Substitutions in an antibody Fv against a Treponema phagedenis DNA-binding helix-turn-helix protein

Target sequence: MSDEFYNFSEILAKNLKRLRRRENISQMELALRANLSTTFINSIENQQRWVSPSTLSKLAKSLQAYPHELFLSDDAPQNTFTGNSEHQHMITELRDILEKYT

Starting Fv, numbered sequentially along each chain: VH: QVQLVQSGAEVKKPGSSVKVSCKTSGGTFSSYPINWVRQAPGQGPEWMGRVNAFWDIINYAQKFQGRITITADKSTSTAYMELSSLTSEDTAIYYCARQDVYGYVTGLAYWGQGTLVTVSS VL: QSVLTQPPSASGTPGQRVTISCSGSSSNIGSRDVNWYQHLPGTAPKLLMSSNDERASGVPARFSGSKSGTSASLAISGLRSEDEADYYCASNDSSLDGAVFGGGTKLTVL

In silico complex, binder last:
Amino acid sequence: MSDEFYNFSEILAKNLKRLRRRENISQMELALRANLSTTFINSIENQQRWVSPSTLSKLAKSLQAYPHELFLSDDAPQNTFTGNSEHQHMITELRDILEKYT
Amino acid sequence: QVQLVQSGAEVKKPGSSVKVSCKTSGGTFSSYPINWVRQAPGQGPEWMGRVNAFWDIINYAQKFQGRITITADKSTSTAYMELSSLTSEDTAIYYCARQDVYGYVTGLAYWGQGTLVTVSS
Amino acid sequence: QSVLTQPPSASGTPGQRVTISCSGSSSNIGSRDVNWYQHLPGTAPKLLMSSNDERASGVPARFSGSKSGTSASLAISGLRSEDEADYYCASNDSSLDGAVFGGGTKLTVL
Repeated sequence: MSDEFYNFSEILAKNLKRLRRRENISQMELALRANLSTTFINSIENQQRWVSPSTLSKLAKSLQAYPHELFLSDDAPQNTFTGNSEHQHMITELRDILEKYT
Repeated sequence: QVQLVQSGAEVKKPGSSVKVSCKTSGGTFSSYPINWVRQAPGQGPEWMGRVNAFWDIINYAQKFQGRITITADKSTSTAYMELSSLTSEDTAIYYCARQDVYGYVTGLAYWGQGTLVTVSS
Repeated sequence: QSVLTQPPSASGTPGQRVTISCSGSSSNIGSRDVNWYQHLPGTAPKLLMSSNDERASGVPARFSGSKSGTSASLAISGLRSEDEADYYCASNDSSLDGAVFGGGTKLTVL
């Protein structure tokens, strides 16, 4: 059988790119906010470096995100049509509710 | 569904201050910055600033630095924007707005109904 | 003055294709995503396009967006009378460290 473990480097990289796009900033701007090098941010986004707990906190704060948002697993289907934002909104609302009670 | 409900219209004299409220429902208040945008008659929108209630981070547009104060009250899920030293040029509709959580949308997906502030003598 | 430059007006007849331009600089459109808003009088702005070319929820496929260099464009094909509105482009500006908007384009459907 194929490998069934989670690739946490891929999960973090995907979410870091997503959250950086949501904030609409460059890797360099994120690095400046987090007091990290641009090269280090790029290495995380290319799955070449892992991070310390303190670095995770800096990244979440710099992206103005809850820390758990750095580790959201695959959510909506990857290759679905772009037009189903109602499903995306529903998933988002459910996630927000669950966060409140966890 | 996320909703942003603002306080009602206000008429103010030059030199005074106005404080507009923005209450959120249908989502987590602290997860996303609440942004303030105004639009004066015949002009494009202007971003004024934002507050992230989770991290206690506030950012102000340079144009308003020194006379704008943005705050948040987690217990009531309400953000506030106060603008001081009003002039007739501050007559505008003031909006609160925020992004979608999902992060595939870079723009402001949710908007309040707007608060008309009229500054006249 | 608006940071992003749009033509103040545009017009077309039903069924035509209309484009609305948005001009910026390397500190905004040249390095950041562009969003488009539709604004009907008496209502709040509505997010129309995000991330340069992604339609927001419920936006018909006849709306499309693009960006090239420091400029962006909104295209509306199959123009309808309900498309008569103000249209604003927006982005983030690294020099101003915040959101920036265009002055708006009033679209008239003849």

All structures and binding changes here are computational predictions, not measurements.

1. Q: What does VH S31G+G103Y+Y104F, in CDR-H1 and CDR-H3, do to the starting design?

A: It is predicted to stabilize the complex and becomes the reference, the design that later substitutions build on. VH G31 trades packing against target Y66 for a backbone hydrogen bond, and VH Y32 now packs there. VH F104 reaches target R18, whereas the tyrosine had no stable partner, and VH Y103 only grazes target Q88. No one substitution can be credited.

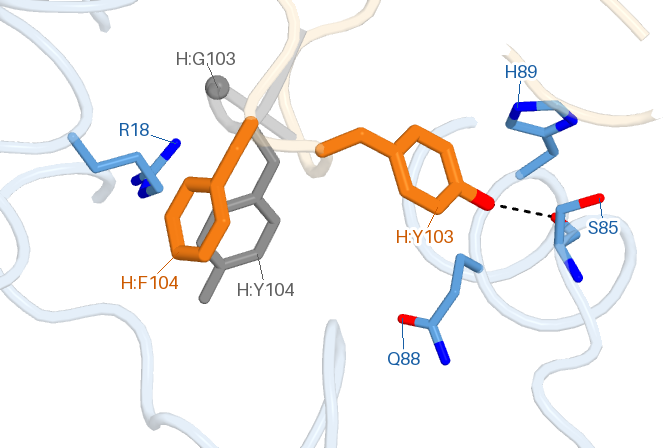
VH G103Y+Y104F near target R18, S85, Q88 and H89, with old side chains gray, new ones orange and target residues blue. Throughout, dashed lines are the polar contacts of just the one model drawn; only those that persist from model to model count as bonds in the text.

2. Q: How does VH G31L with VL N52E+S57F compare with this reference?

A: It is computed to be strongly unfavorable and is dropped. VH L31 rests against target Y66 without glycine's hydrogen bond. The pose shifts, separating VH Y32 from target Y66 and VH W55 from target P67. Leucine may crowd this patch, although the CDR-L2 substitutions, which make little contact, could contribute.

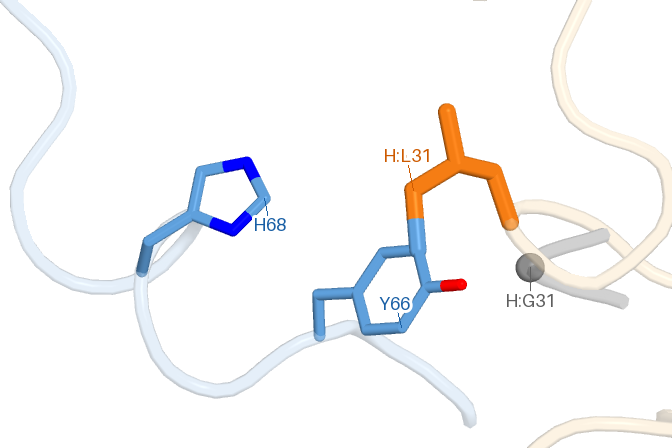
VH G31L beside target Y66 and H68.

3. Q: What follows from VH F54G alone, in CDR-H2?

A: A large destabilization is predicted, so the reference stays. The phenyl ring lay against target Y66 and P67, and without it the Fv cannot be placed reliably. That aromatic packing probably anchors the loop, which glycine may also loosen.

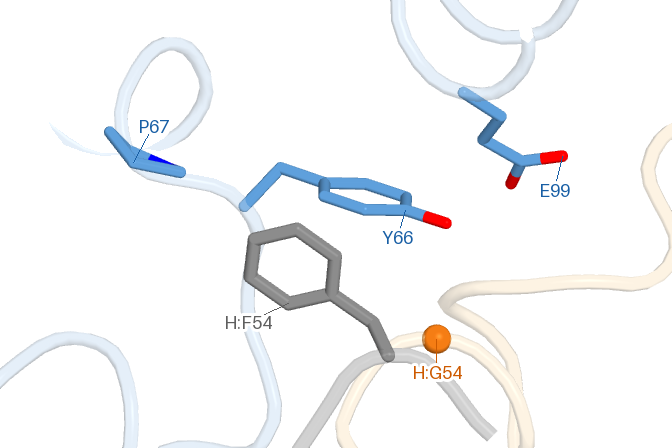
VH F54G with target Y66, P67 and E99.

4. Q: How does VH G26L+N52Y+D100E+Y102D fare?

A: This step is computed to be very unfavorable and is discarded. No dependable pose emerges, leaving only the old contacts as clues. VH N52 hydrogen-bonded to the backbone of target Q64, where tyrosine may be too large. VH Y102 offered target R95 a hydrogen bond and a broad packing surface, which aspartate lacks.

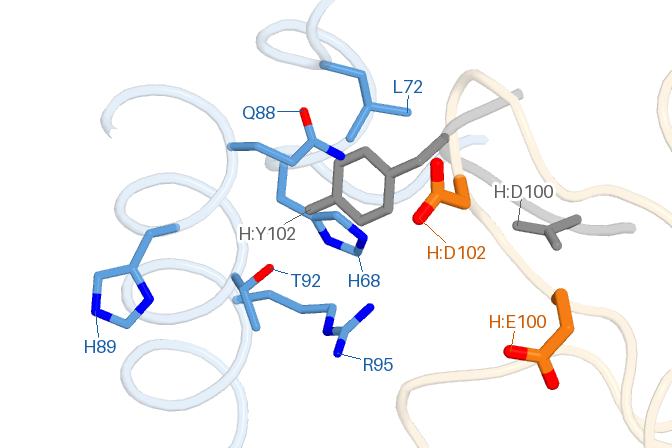
VH D100E+Y102D near target Q88, H89, T92 and R95.

5. Q: What happens when VH Q99H is combined with VL S94K+S95G+D97Y in CDR-L3?

A: The set is computed to be favorable and joins the reference. VL D97 sat near target E29, another acid, whereas VL Y97 packs against target R33, so relief of repulsion and new packing plausibly help. Hydrogen bonds form from VL N92 to the target E23 backbone and from the VL L96 backbone to target R33. VH H99 packs against target R22 instead of bonding to its backbone. The gain comes despite a lost salt bridge between VL R32 and target E29.

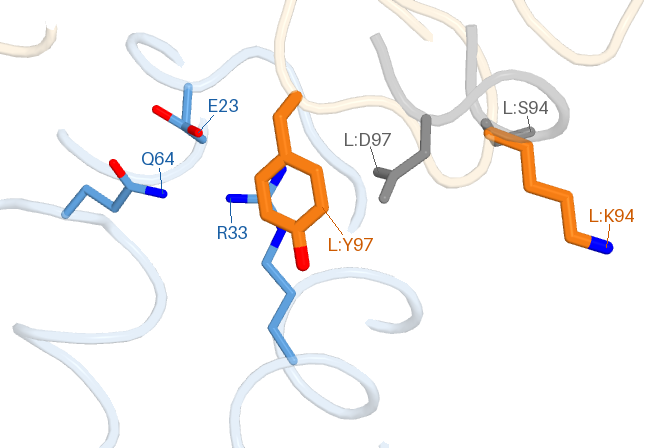
VL S94K+D97Y with target E23, R33 and Q64.

6. Q: What is the effect of VH G31Y+F104D with VL Y97F?

A: It is predicted to destabilize the complex greatly and is not kept. VH Y31 takes over packing against target Y66 from VH Y32, echoing step 2 and again suggesting crowding. VH V101 loses its backbone hydrogen bond to target R22, and VH D104 finds no partner. VL F97 still meets target R33, making it a less likely cause.

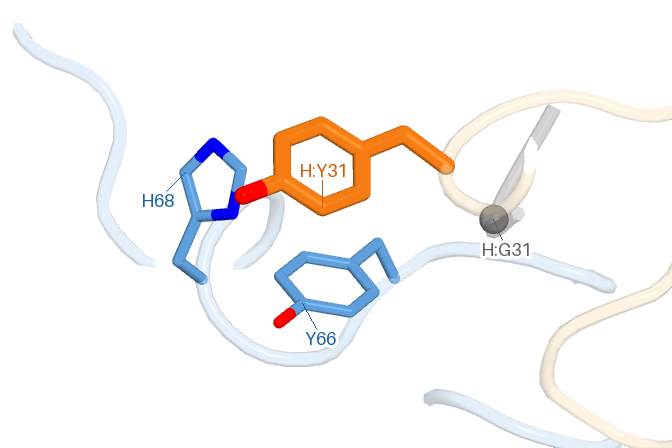
VH G31Y beside target Y66 and H68.

7. Q: Where does VH G27V+F104L with VL S51V+Y97Q lead?

A: The computed effect is strongly unfavorable, and the reference holds. VL Q97 gives up the ring's contact with target R33. The pose moves, breaking both CDR-L3 hydrogen bonds gained in step 5 and the one between VH V101 and target R22. The other substituted sites make little or no contact, which points tentatively to the missing tyrosine.

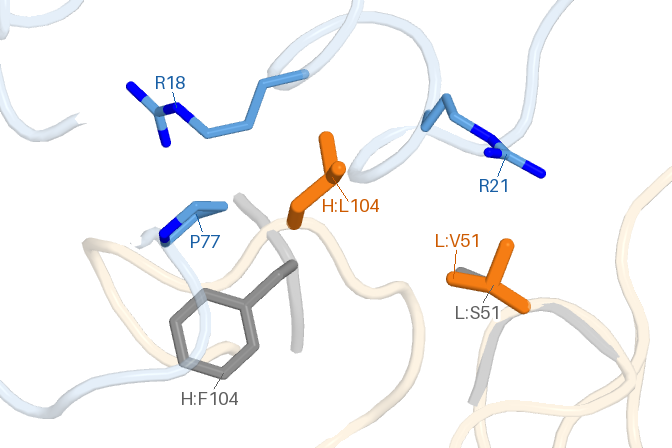
VH F104L and VL S51V near target R18, R21 and P77.

8. Q: How does the complex respond to VH W55Q+I57D+V101E with VL S51L?

A: Severe destabilization is predicted, with no trustworthy pose, and the set is dropped. VH W55 covered target A60, K61, Q64 and P67 and hydrogen-bonded to the A65 backbone, while VH I57 lay against target K61 and Q64. Polar replacements probably cannot reproduce this packing, though the step does not isolate them.

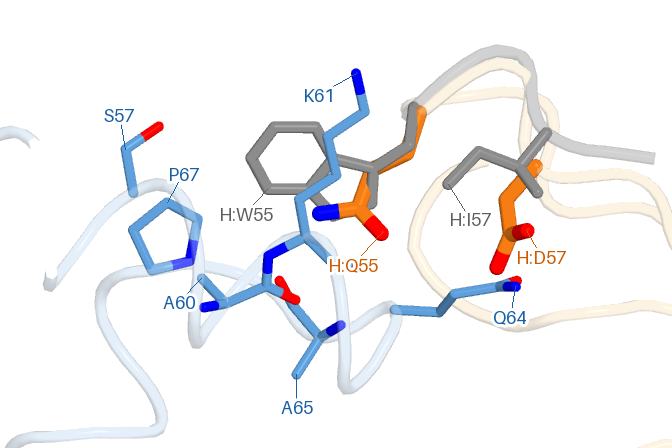
VH W55Q+I57D laid onto the reference pose, near target A60, K61, Q64, A65 and P67.

9. Q: What does VH G27Q+T28N+V101S do?

A: It is computed to be unfavorable and is left behind. In a shifted pose, VH N28 gains a hydrogen bond to target Y66 and packs against target Y66 and E99, while VH Q27 stays unengaged. VH S101 lacks valine's backbone bond to target R22, a loss that may outweigh the new contacts.

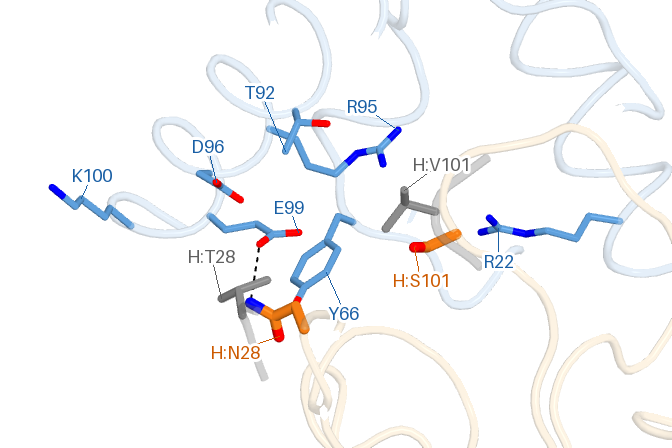
VH T28N+V101S with target R22, Y66, R95 and E99.

10. Q: How does VH T28K+N52D+V101I+F104L compare?

A: This combination is predicted to destabilize the complex sharply, so the reference is unchanged. VH N52D puts a charge where an amide bonded to the target Q64 backbone, and aspartate's side chain cannot donate such a bond. With no reliable pose and three other substitutions, that explanation is tentative.

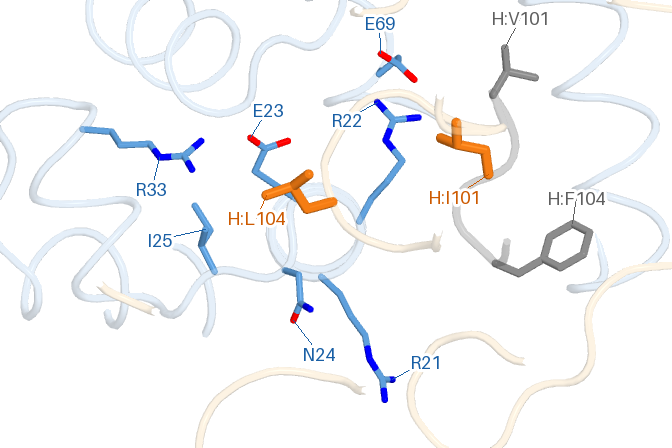
VH V101I+F104L laid onto the reference pose, near target R21, R22 and E69.

11. Q: What results from VH T28K+N52H+Y103F with VL D33T?

A: The step is computed to be highly unfavorable and is discarded. It replaces both VH N52, the partner of target Q64, and VL D33, which formed a salt bridge with target R21. Either loss could matter, but the new pose is too uncertain to interpret.

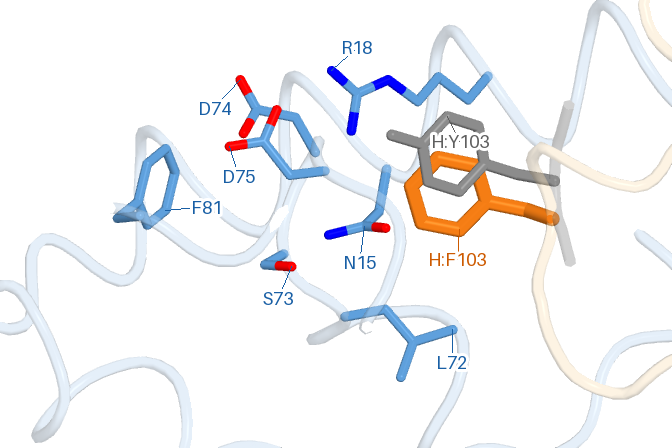
VH Y103F near target N15, R18 and F81.

12. Q: How does VH F54Y+H99R+V101E with VL D33Y fare?

A: It is computed to be roughly neutral, and the reference stays. The pose shifts, but VH Y54 preserves the ring packing against target Y66 and P67. VL Y33 packs against target R21 and N24 in place of the salt bridge. VH R99 brings positive charge close to target R22, and VH E101 bonds to target T92 instead of R22. Gains and losses may cancel.

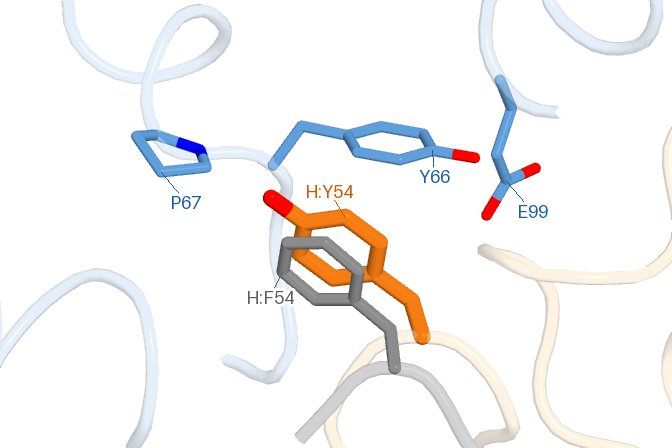
VH F54Y with target Y66, P67 and E99.

13. Q: What happens with VH Y32L+N52R+F104I and VL N52K?

A: The set is predicted to be heavily destabilizing and is dropped. It removes the VH Y32 ring from target Y66 and puts a long arginine where VH N52 fitted against target Q64. As in every step that replaces VH N52, no convincing pose forms. That suggests the asparagine matters, though other substitutions always accompany its loss.

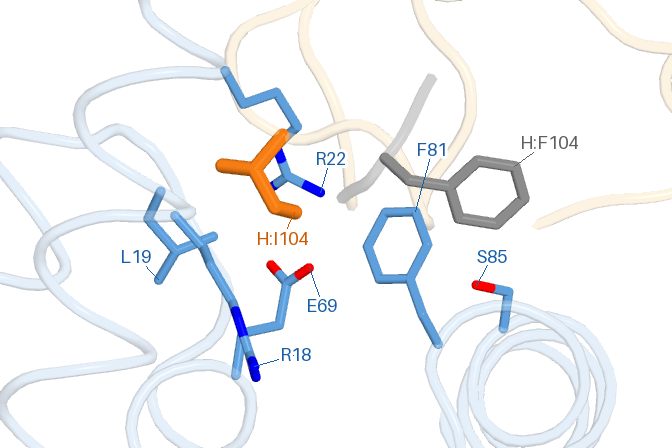
VH F104I laid onto the reference pose, near target R18, R22 and F81.

14. Q: What does VL D33Y, in CDR-L1, do by itself?

A: It is predicted to stabilize the complex and enters the reference. Tyrosine surrenders the salt bridge with target R21 but packs against R21 and N24, keeping the backbone hydrogen bond to N24. The pose adjusts, bringing VH Y102 onto target Q78 and VH Y103 onto target R21 and N79. Broader packing seems to be worth more here than the charge pair. The other substitutions in step 12 probably offset this benefit.

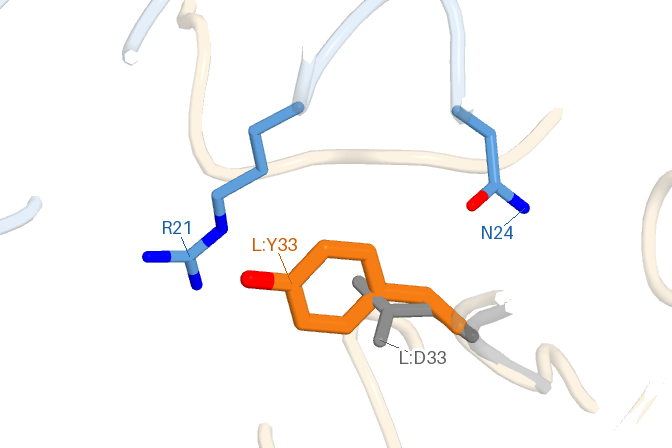
VL D33Y beside target R21 and N24.

15. Q: What is the effect of VH Y103G, which restores the starting residue?

A: Predicted stability is about the same, so the reference keeps tyrosine. Glycine loses the packing against target R18, R21 and N79, while VL E54 gains a salt bridge with target R21 and VH T28 meets target Y66. These contacts may compensate for the ring.

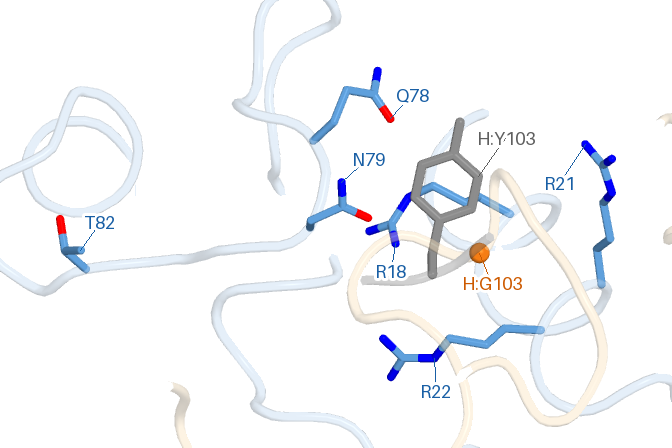
VH Y103G near target R18, R21, R22 and N79.

The best design comes from step 14 and is computed to be far more favorable than the start. It carries VH S31G+Q99H+G103Y+Y104F and VL D33Y+S94K+S95G+D97Y.

Final Fv: VH: QVQLVQSGAEVKKPGSSVKVSCKTSGGTFSGYPINWVRQAPGQGPEWMGRVNAFWDIINYAQKFQGRITITADKSTSTAYMELSSLTSEDTAIYYCARHDVYYFVTGLAYWGQGTLVTVSS VL: QSVLTQPPSASGTPGQRVTISCSGSSSNIGSRYVNWYQHLPGTAPKLLMSSNDERASGVPARFSGSKSGTSASLAISGLRSEDEADYYCASNDKGLYGAVFGGGTKLTVL

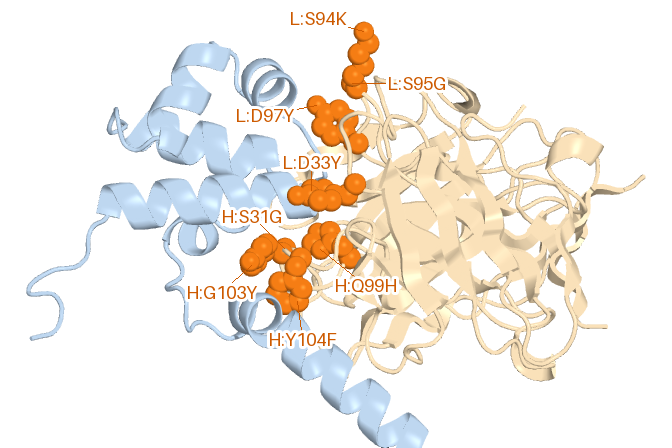
The final complex, with the target pale blue, the Fv pale orange and side chains that differ from the start as orange spheres.

Against this target, the predictions favor a CDR-H2 that fits closely over target A60 to P67. That means an aromatic ring at VH 54 and, judging from combined substitutions, nonpolar VH W55 and I57 beside the small amide of VH N52. Glycine at VH 31 appears to leave room for VH Y32 against target Y66. In VL, the predictions favor tyrosine over aspartate at position 33, facing target R21 and N24, and less certainly at position 97, facing target R33. CDR-H3 meets target R22 through VH H99 and the VH V101 backbone, while the VH Y103 ring appears dispensable.

The predictions argue against removing the VH 54 ring. More tentatively, they disfavor bulk at VH 31, replacement of VH N52, polar residues at VH 55 and 57, and loss of the ring at VL 97.